Researcher: The target is a bacterial UPF0102 protein, ACD_41C00052G0003, or possibly one domain of it. The binder is a 73-residue minibinder.

Target sequence: MYQRHMTGKRGEDQAVEYLTQHGYAILERNWFKRIGEIDIIARKGDVIYFFEVKTRSGLKYGHPFEAISQYRIRMIKRLGAVYVSDHQLSYRALAVGAIGIVGKQLTCLPNVDIVS

Starting design: QESEEEQRMEKLLAKLFNALQKMQDGSPEERRRLHREVEELLAREEPNFDPSTIERYRRLFERFAGRIQGRSQ

A model of the two together, with the target as the first chain:
Amino acid sequence: MYQRHMTGKRGEDQAVEYLTQHGYAILERNWFKRIGEIDIIARKGDVIYFFEVKTRSGLKYGHPFEAISQYRIRMIKRLGAVYVSDHQLSYRALAVGAIGIVGKQLTCLPNVDIVS
Amino acid sequence: QESEEEQRMEKLLAKLFNALQKMQDGSPEERRRLHREVEELLAREEPNFDPSTIERYRRLFERFAGRIQGRSQ
């Protein structure tokens, strides 16, 4: 059982709710491989999104987006490529997104790594 | 009480991220305008925050803004 942060679990539920309400279809939650995991995989239209979700109870330790490094974004891209290959998915584009939650406030940047 | 300082910071960050969201859908001219507006905002807010805090958020904004602007056609 992962014991890092119960806030993280609740934040992931909030992120799924937000995405669903904004027209995303959730494909996976906590999808993992040996090299890492993706918090949420979702589709909207013909684009597949790989979301990193970070939660803080407040801004005492900075905004949650500060914790999303370039290395983490590159890793999510690699994991996403594996996912779409494994599932033979059809898509127009792939995007890495970020969802930051501070208390009750949610910020979504659906395209933080626009590669093409 | 603490809430005023935190509320001021939350408002600043909301403006930064709103600009980033708009840049994702904007023309190159709109992206440059939004980038300039954020730079002006951070300059105006500098006296209201610890200098290291403003620099952290400038770097955060630039990290995401750079990826968006680098994709303009």
């Amino acid at each position: 059982m992962y014991q890092r942060h119960m806030t993280g679990k609740r934040g992931e539920d909030q992120a799924v709710e937000y995405l669903t309400q904004h027209g995303y279809a959730i494909l996976e939650r906590n999808w993992f491989k040996r090299i890492g995991e993706i918090d949420i995989i979702a589709r909207k239209g013909d684009v597949i999104y790989f979301f990193e979700v970070k939660t803080r109870s407040g801004l005492k330790y900075g905004h949650p987006f500060e914790a999303i490094s370039q290395y983490r974004i590159r890793m999510i891209k690699r994991l996403g490529a594996v996912y779409v290959s494994d599932h033979q998915l059809s898509y127009r584009a792939l995007a890495v997104g970020a969802i930051g939650i501070v208390g009750k406030q949610l910020t979504c940047l659906p395209n933080v790594d626009i590669v093409s | 009480q603490e809430s005023e300082e935190e509320q001021r910071m939350e408002k600043l960050l909301a403006k930064l991220f709103n600009a980033l969201q708009k840049m994702q859908d904007g023309s190159p001219e709109e992206r440059r305008r939004l980038h300039r507006e954020v730079e002006e905002l951070l300059a105006r807010e500098e006296p209201n925050f610890d200098p290291s805090t403003i620099e952290r958020y400038r770097r955060l904004f630039e990290r995401f803004a750079g990826r968006i602007q680098g994709r303009s056609q």

What does the site look like?

Modeller: It runs from the target's loop at L59 and H63, past helical F65 and E66, to the stretch from T107 to D113. The binder meets it with helices 1 and 3. All structures and binding effects here are computed, so none should be taken as a laboratory finding.

Researcher: Is the binder substitution pair L13V+F17Y predicted to harm or help the complex?

Modeller: Harm it. On helix 1, L13 rests against target L59 and H63, and F17 against target H63, F65 and T107. The variant has no reliable pose. A shorter side chain or an added hydroxyl may spoil the fit, but the two cannot be separated.

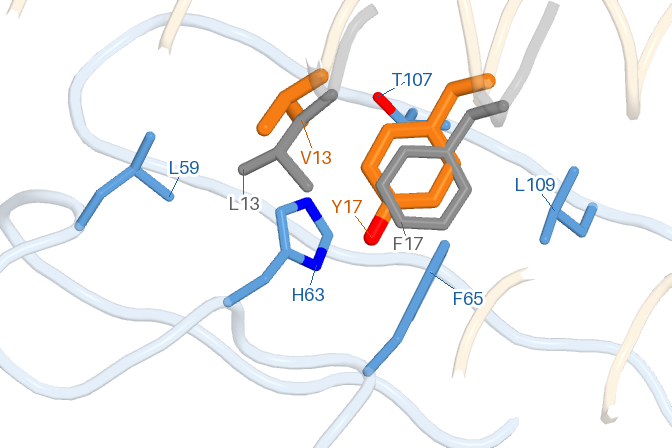
F17Y and L13V near target L59, H63, F65 and T107, with old side chains gray, new ones orange and target residues blue. Only one of the repeated predictions is pictured each time, with dashes for its possible hydrogen bonds; the description keeps to bonds found in a majority of the models.

Researcher: Is the predicted effect of L20K+Y57A+L60E on affinity positive, negative or null?

Modeller: Negative, with no dependable pose. Binder L20 covers target L109, L60 on helix 3 meets target F65 and E66, and Y57 only grazes the site. Placing charges against nonpolar residues, with one also beside acidic E66, is probably costly.

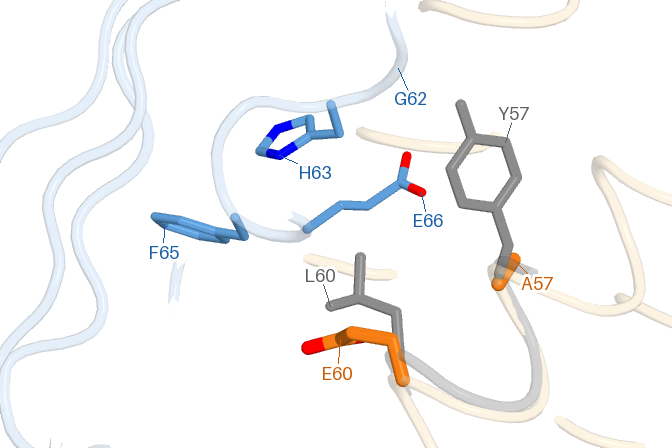
L60E and Y57A, overlaid on the earlier pose, near target H63, F65 and E66.

Researcher: Is modelled binding worse or better with L20E+Q21I?

Modeller: Worse, and the binder's placement is uncertain. Isoleucine cannot make Q21's hydrogen bond to the backbone of target C108. Both charges tried at binder position 20 accompany a setback, suggesting that target L109 prefers a nonpolar neighbour, though neither is tested alone.

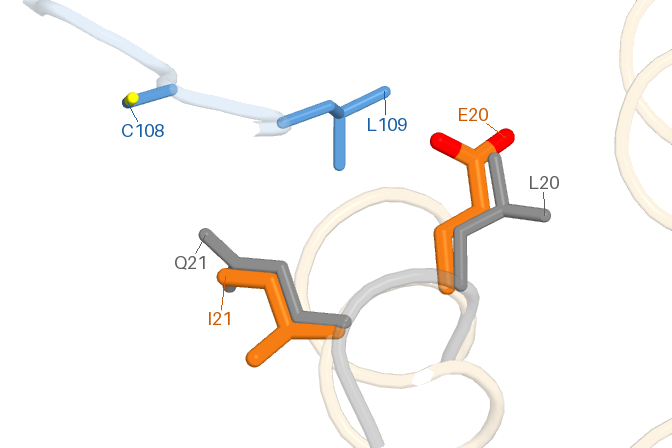
Q21I and L20E, overlaid on the earlier pose, near target C108 and L109.

Researcher: Does E10Y+F17V cost us any predicted binding?

Modeller: No, it gains, and this design becomes the running best. Both helix 1 positions keep their partners: target L59 for Y10, and target H63, F65 and T107 for V17. An aromatic ring may cover leucine better than glutamate does, but the contacts leave the cause open.

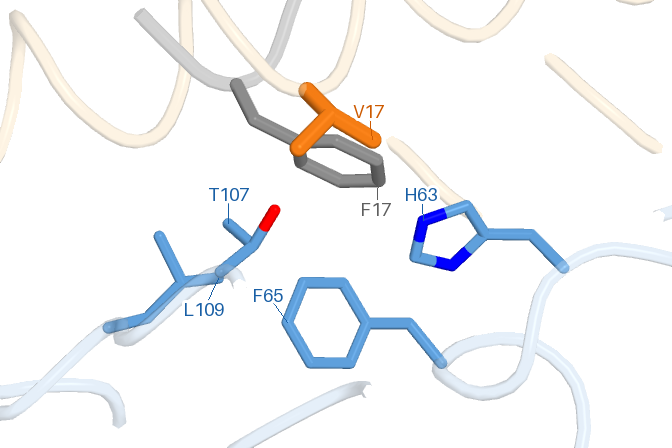
F17V beside target H63, F65, T107 and L109.

Researcher: Claim: the Q7R+E55A+R67L variant and the running best are predicted to bind about equally. True or false?

Modeller: False; the variant is better and is carried forward. Binder positions 7 and 55 make no lasting contact. On helix 3, R67 forms a salt bridge with target D113 but lies near positively charged target R74. Leucine gives up both and nestles against target Q70, I73 and V112, which plausibly suits this spot. Binder R71 also gains a hydrogen bond to the backbone of target N111, while helix 1 sheds some packing.

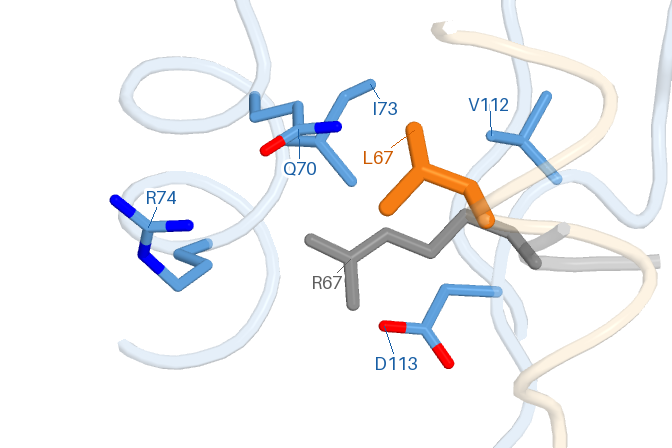
R67L among target Q70, I73, R74, V112 and D113.

Researcher: Should we expect L13W+L60V to be harmful or helpful?

Modeller: Very helpful in the prediction, making it the running best. W13 still lies against target L59 and H63, and V60 against target F65 and E66. Tryptophan's broad ring and the compact valine may fit more closely, though unchanged partners cannot show which matters.

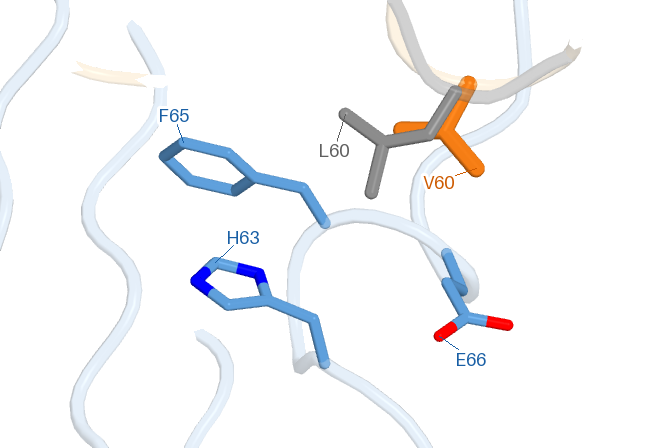
L60V beside target H63, F65 and E66.

Researcher: What about M9A+S52E+R71N+S72P: a positive, negative or null effect on affinity?

Modeller: Predicted positive, and all four substitutions stay. In the binder's closing loop, N71 keeps arginine's hydrogen bond to the backbone of target N111 and adds bonds to the backbone of target V112 and I114. P72 newly leans on target I114. That may outweigh A9 now only brushing target L59. Binder position 52 has no steady contact either way.

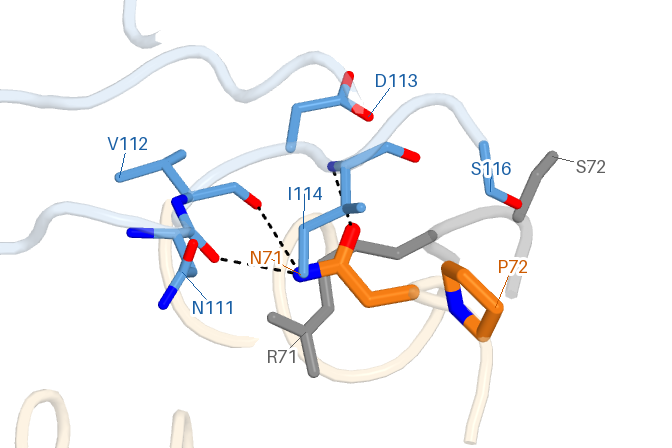
R71N and S72P along target N111, V112, D113 and I114.

Researcher: Is binding expected to be worse or better with Q24H+R56L?

Modeller: Much worse, without a trustworthy pose. Q24 on helix 1 hydrogen-bonds to the backbone of target N111, and R56 on helix 3 pairs with target E66. Leucine cannot form that salt bridge, and histidine may not reproduce glutamine's geometry.

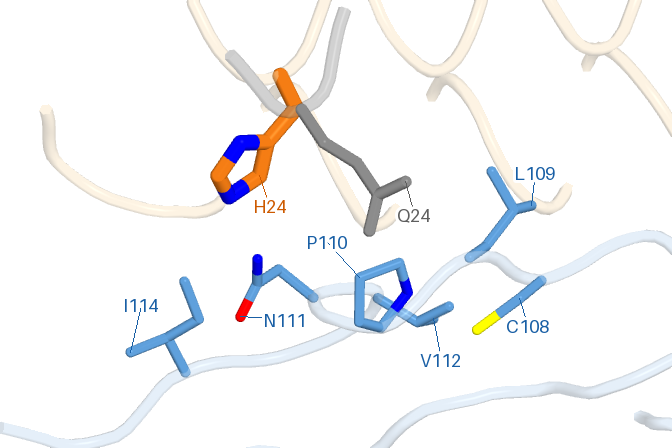
Q24H near target L109, P110 and N111.

Researcher: Do we pay for A9E+F64D in predicted binding?

Modeller: Yes, heavily, and no convincing pose emerges. Binder A9 is peripheral, but F64 on helix 3 sits among target F65, I68, L109 and V112. Burying aspartate in that hydrophobic patch is the likelier problem.

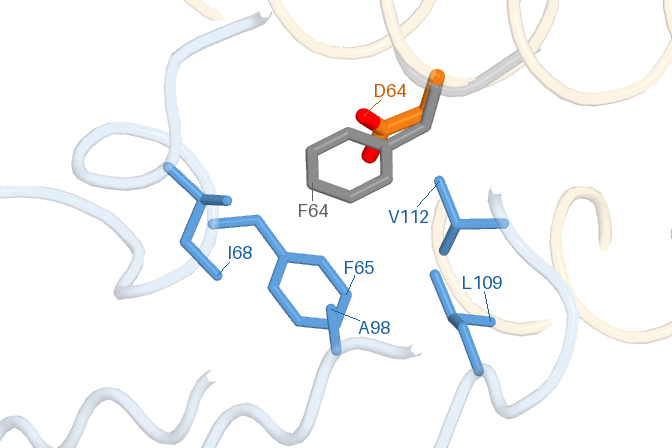
F64D, overlaid on the earlier pose, among target F65, I68, L109 and V112.

Researcher: Claim: W13Y+I68V leaves modelled binding about equal to the running best. True or false?

Modeller: False; it is far worse. Y13 still touches target L59 and H63, with a smaller ring. Shortening binder I68 on helix 3 loses its contact with target V112, and binder N71 loses its bond to target I114. Both substitutions may leave the interface underfilled.

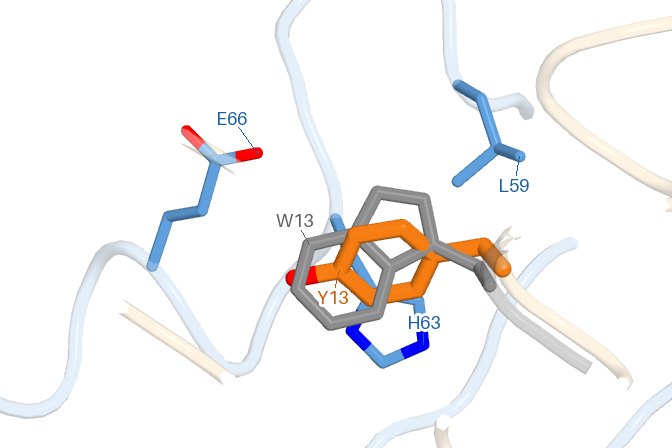
W13Y beside target L59, H63 and E66.

Researcher: Does Y10L+R56H harm or help the predicted complex?

Modeller: It harms it greatly. L10 retains tyrosine's partners, now target L59 and V102, but binder W13 slips off L59. H56 hydrogen-bonds to target E66 in place of the salt bridge, which may be a poor trade.

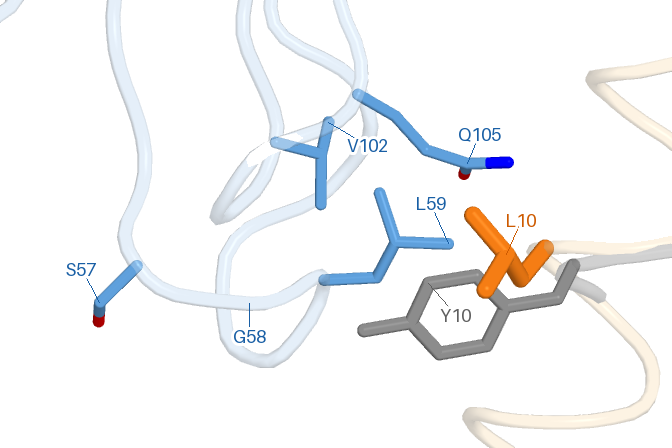
Y10L near target G58, L59 and V102.

Researcher: Is the computed effect of A9V+F64I positive, negative or null?

Modeller: Negative. V9 gains packing against target L59, but I64 reaches only target F65, leaving target I68, L109 and V112. Binder R63 also loses its bond to the backbone of target F65. Hydrophobicity alone seems insufficient without the ring's reach.

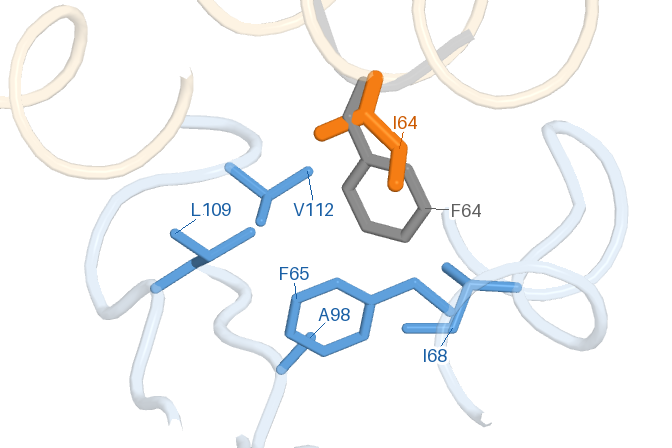
F64I near target F65, I68, L109 and V112.

Researcher: Is predicted binding worse or better with L20F+N71Q?

Modeller: Far worse. F20 stays on target L109, but neighbouring binder V17 and Q21 lose packing, perhaps displaced by its bulk. Q71, a carbon longer than asparagine, misses the backbone bond to target I114.

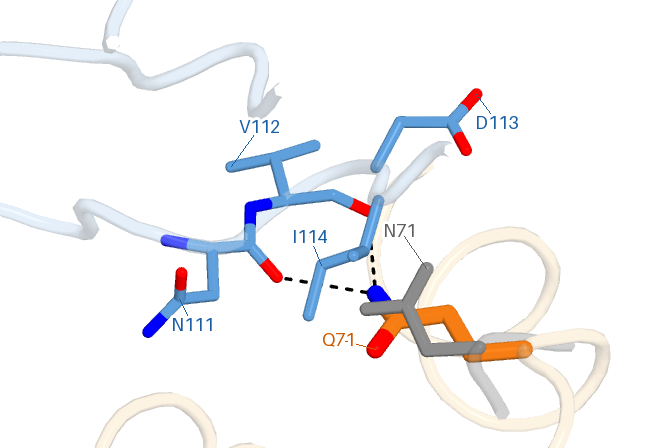
N71Q along target N111, V112, D113 and I114.

Researcher: Does V60L+F64Y cost anything in modelled binding?

Modeller: Yes, a great deal. Y64 gains a hydrogen bond to the backbone of target F65 but leaves target I68, while L60 keeps only target E66. Leucine does reach target F65 in the starting design, so the new hydroxyl may be shifting the helix.

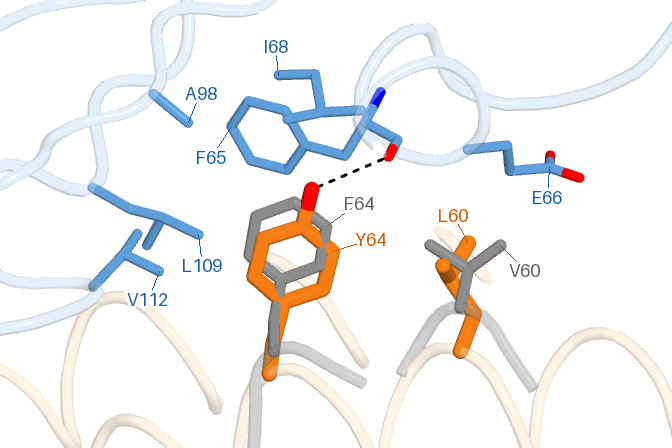
F64Y and V60L near target F65, E66, I68, L109 and V112.

Researcher: Claim: A9V+Q24L+R56M+L67K and the running best should bind about equally. True or false?

Modeller: False; the variant is predicted to be far worse. L24 loses the bond to target N111, and M56 the salt bridge to target E66, although binder R59 takes that up. K67 pairs with target D113 but abandons target Q70 and I73. V9 packs against target L59 while binder W13 leaves it. The new contacts apparently fail to repay the losses.

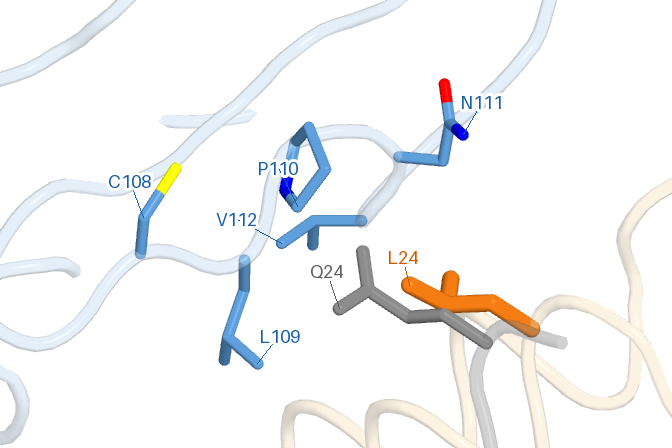
Q24L near target L109, P110 and N111.

Researcher: Is Y10Q+Q24I predicted to be harmful or helpful?

Modeller: Harmful. Q10 keeps target L59 but loses target V102, and binder W13 again leaves L59. I24 preserves glutamine's packing without its bond to the backbone of target N111. Either change could be responsible.

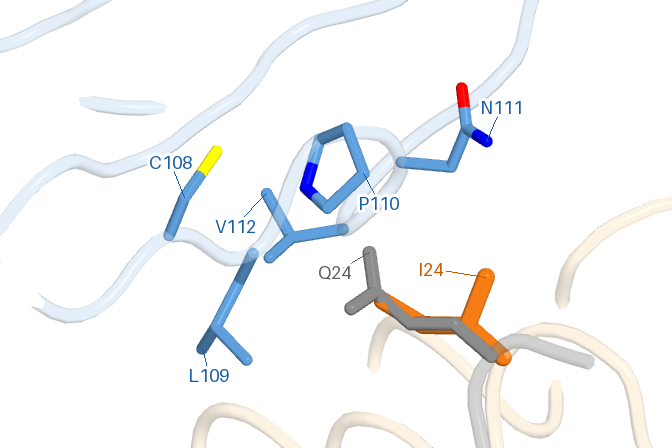
Q24I near target L109, P110 and N111.

Researcher: Which design is best overall?

Modeller: The one completed by M9A+S52E+R71N+S72P, which also carries E10Y+F17V, Q7R+E55A+R67L and L13W+L60V. It is predicted to bind far better than the start, with a confidently modelled interface.

Final design: QESEEERRAYKLWAKLVNALQKMQDGSPEERRRLHREVEELLAREEPNFDPETIARYRRVFERFAGLIQGNPQ

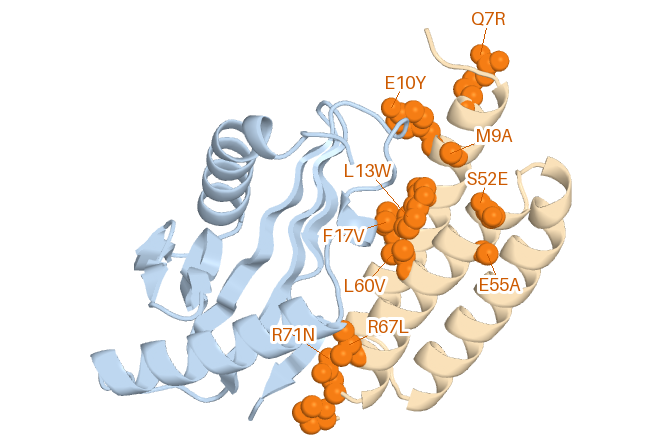
The final complex, target pale blue and binder pale orange, with side chains that differ from the start as orange spheres.

Researcher: What does this target want from a binder?

Modeller: Substitutions come in groups, so individual preferences are inferred. On helix 1, the predictions favor aromatic Y10 and W13 over target L59, with compact V17 and L20 against target F65 and L109. On helix 3, they favor V60, F64, L67 and I68 covering the patch around target F65 and V112.

They also favor well-placed polar partners: binder R56 for target E66, and binder Q24, R63 and N71 for the target's backbone, with P72 against target I114. They disfavor charges at binder positions 20, 60, 64 and 67, smaller side chains at 13 and 68, and replacing F64, Q24 or R56, even where the newcomer makes a contact of its own.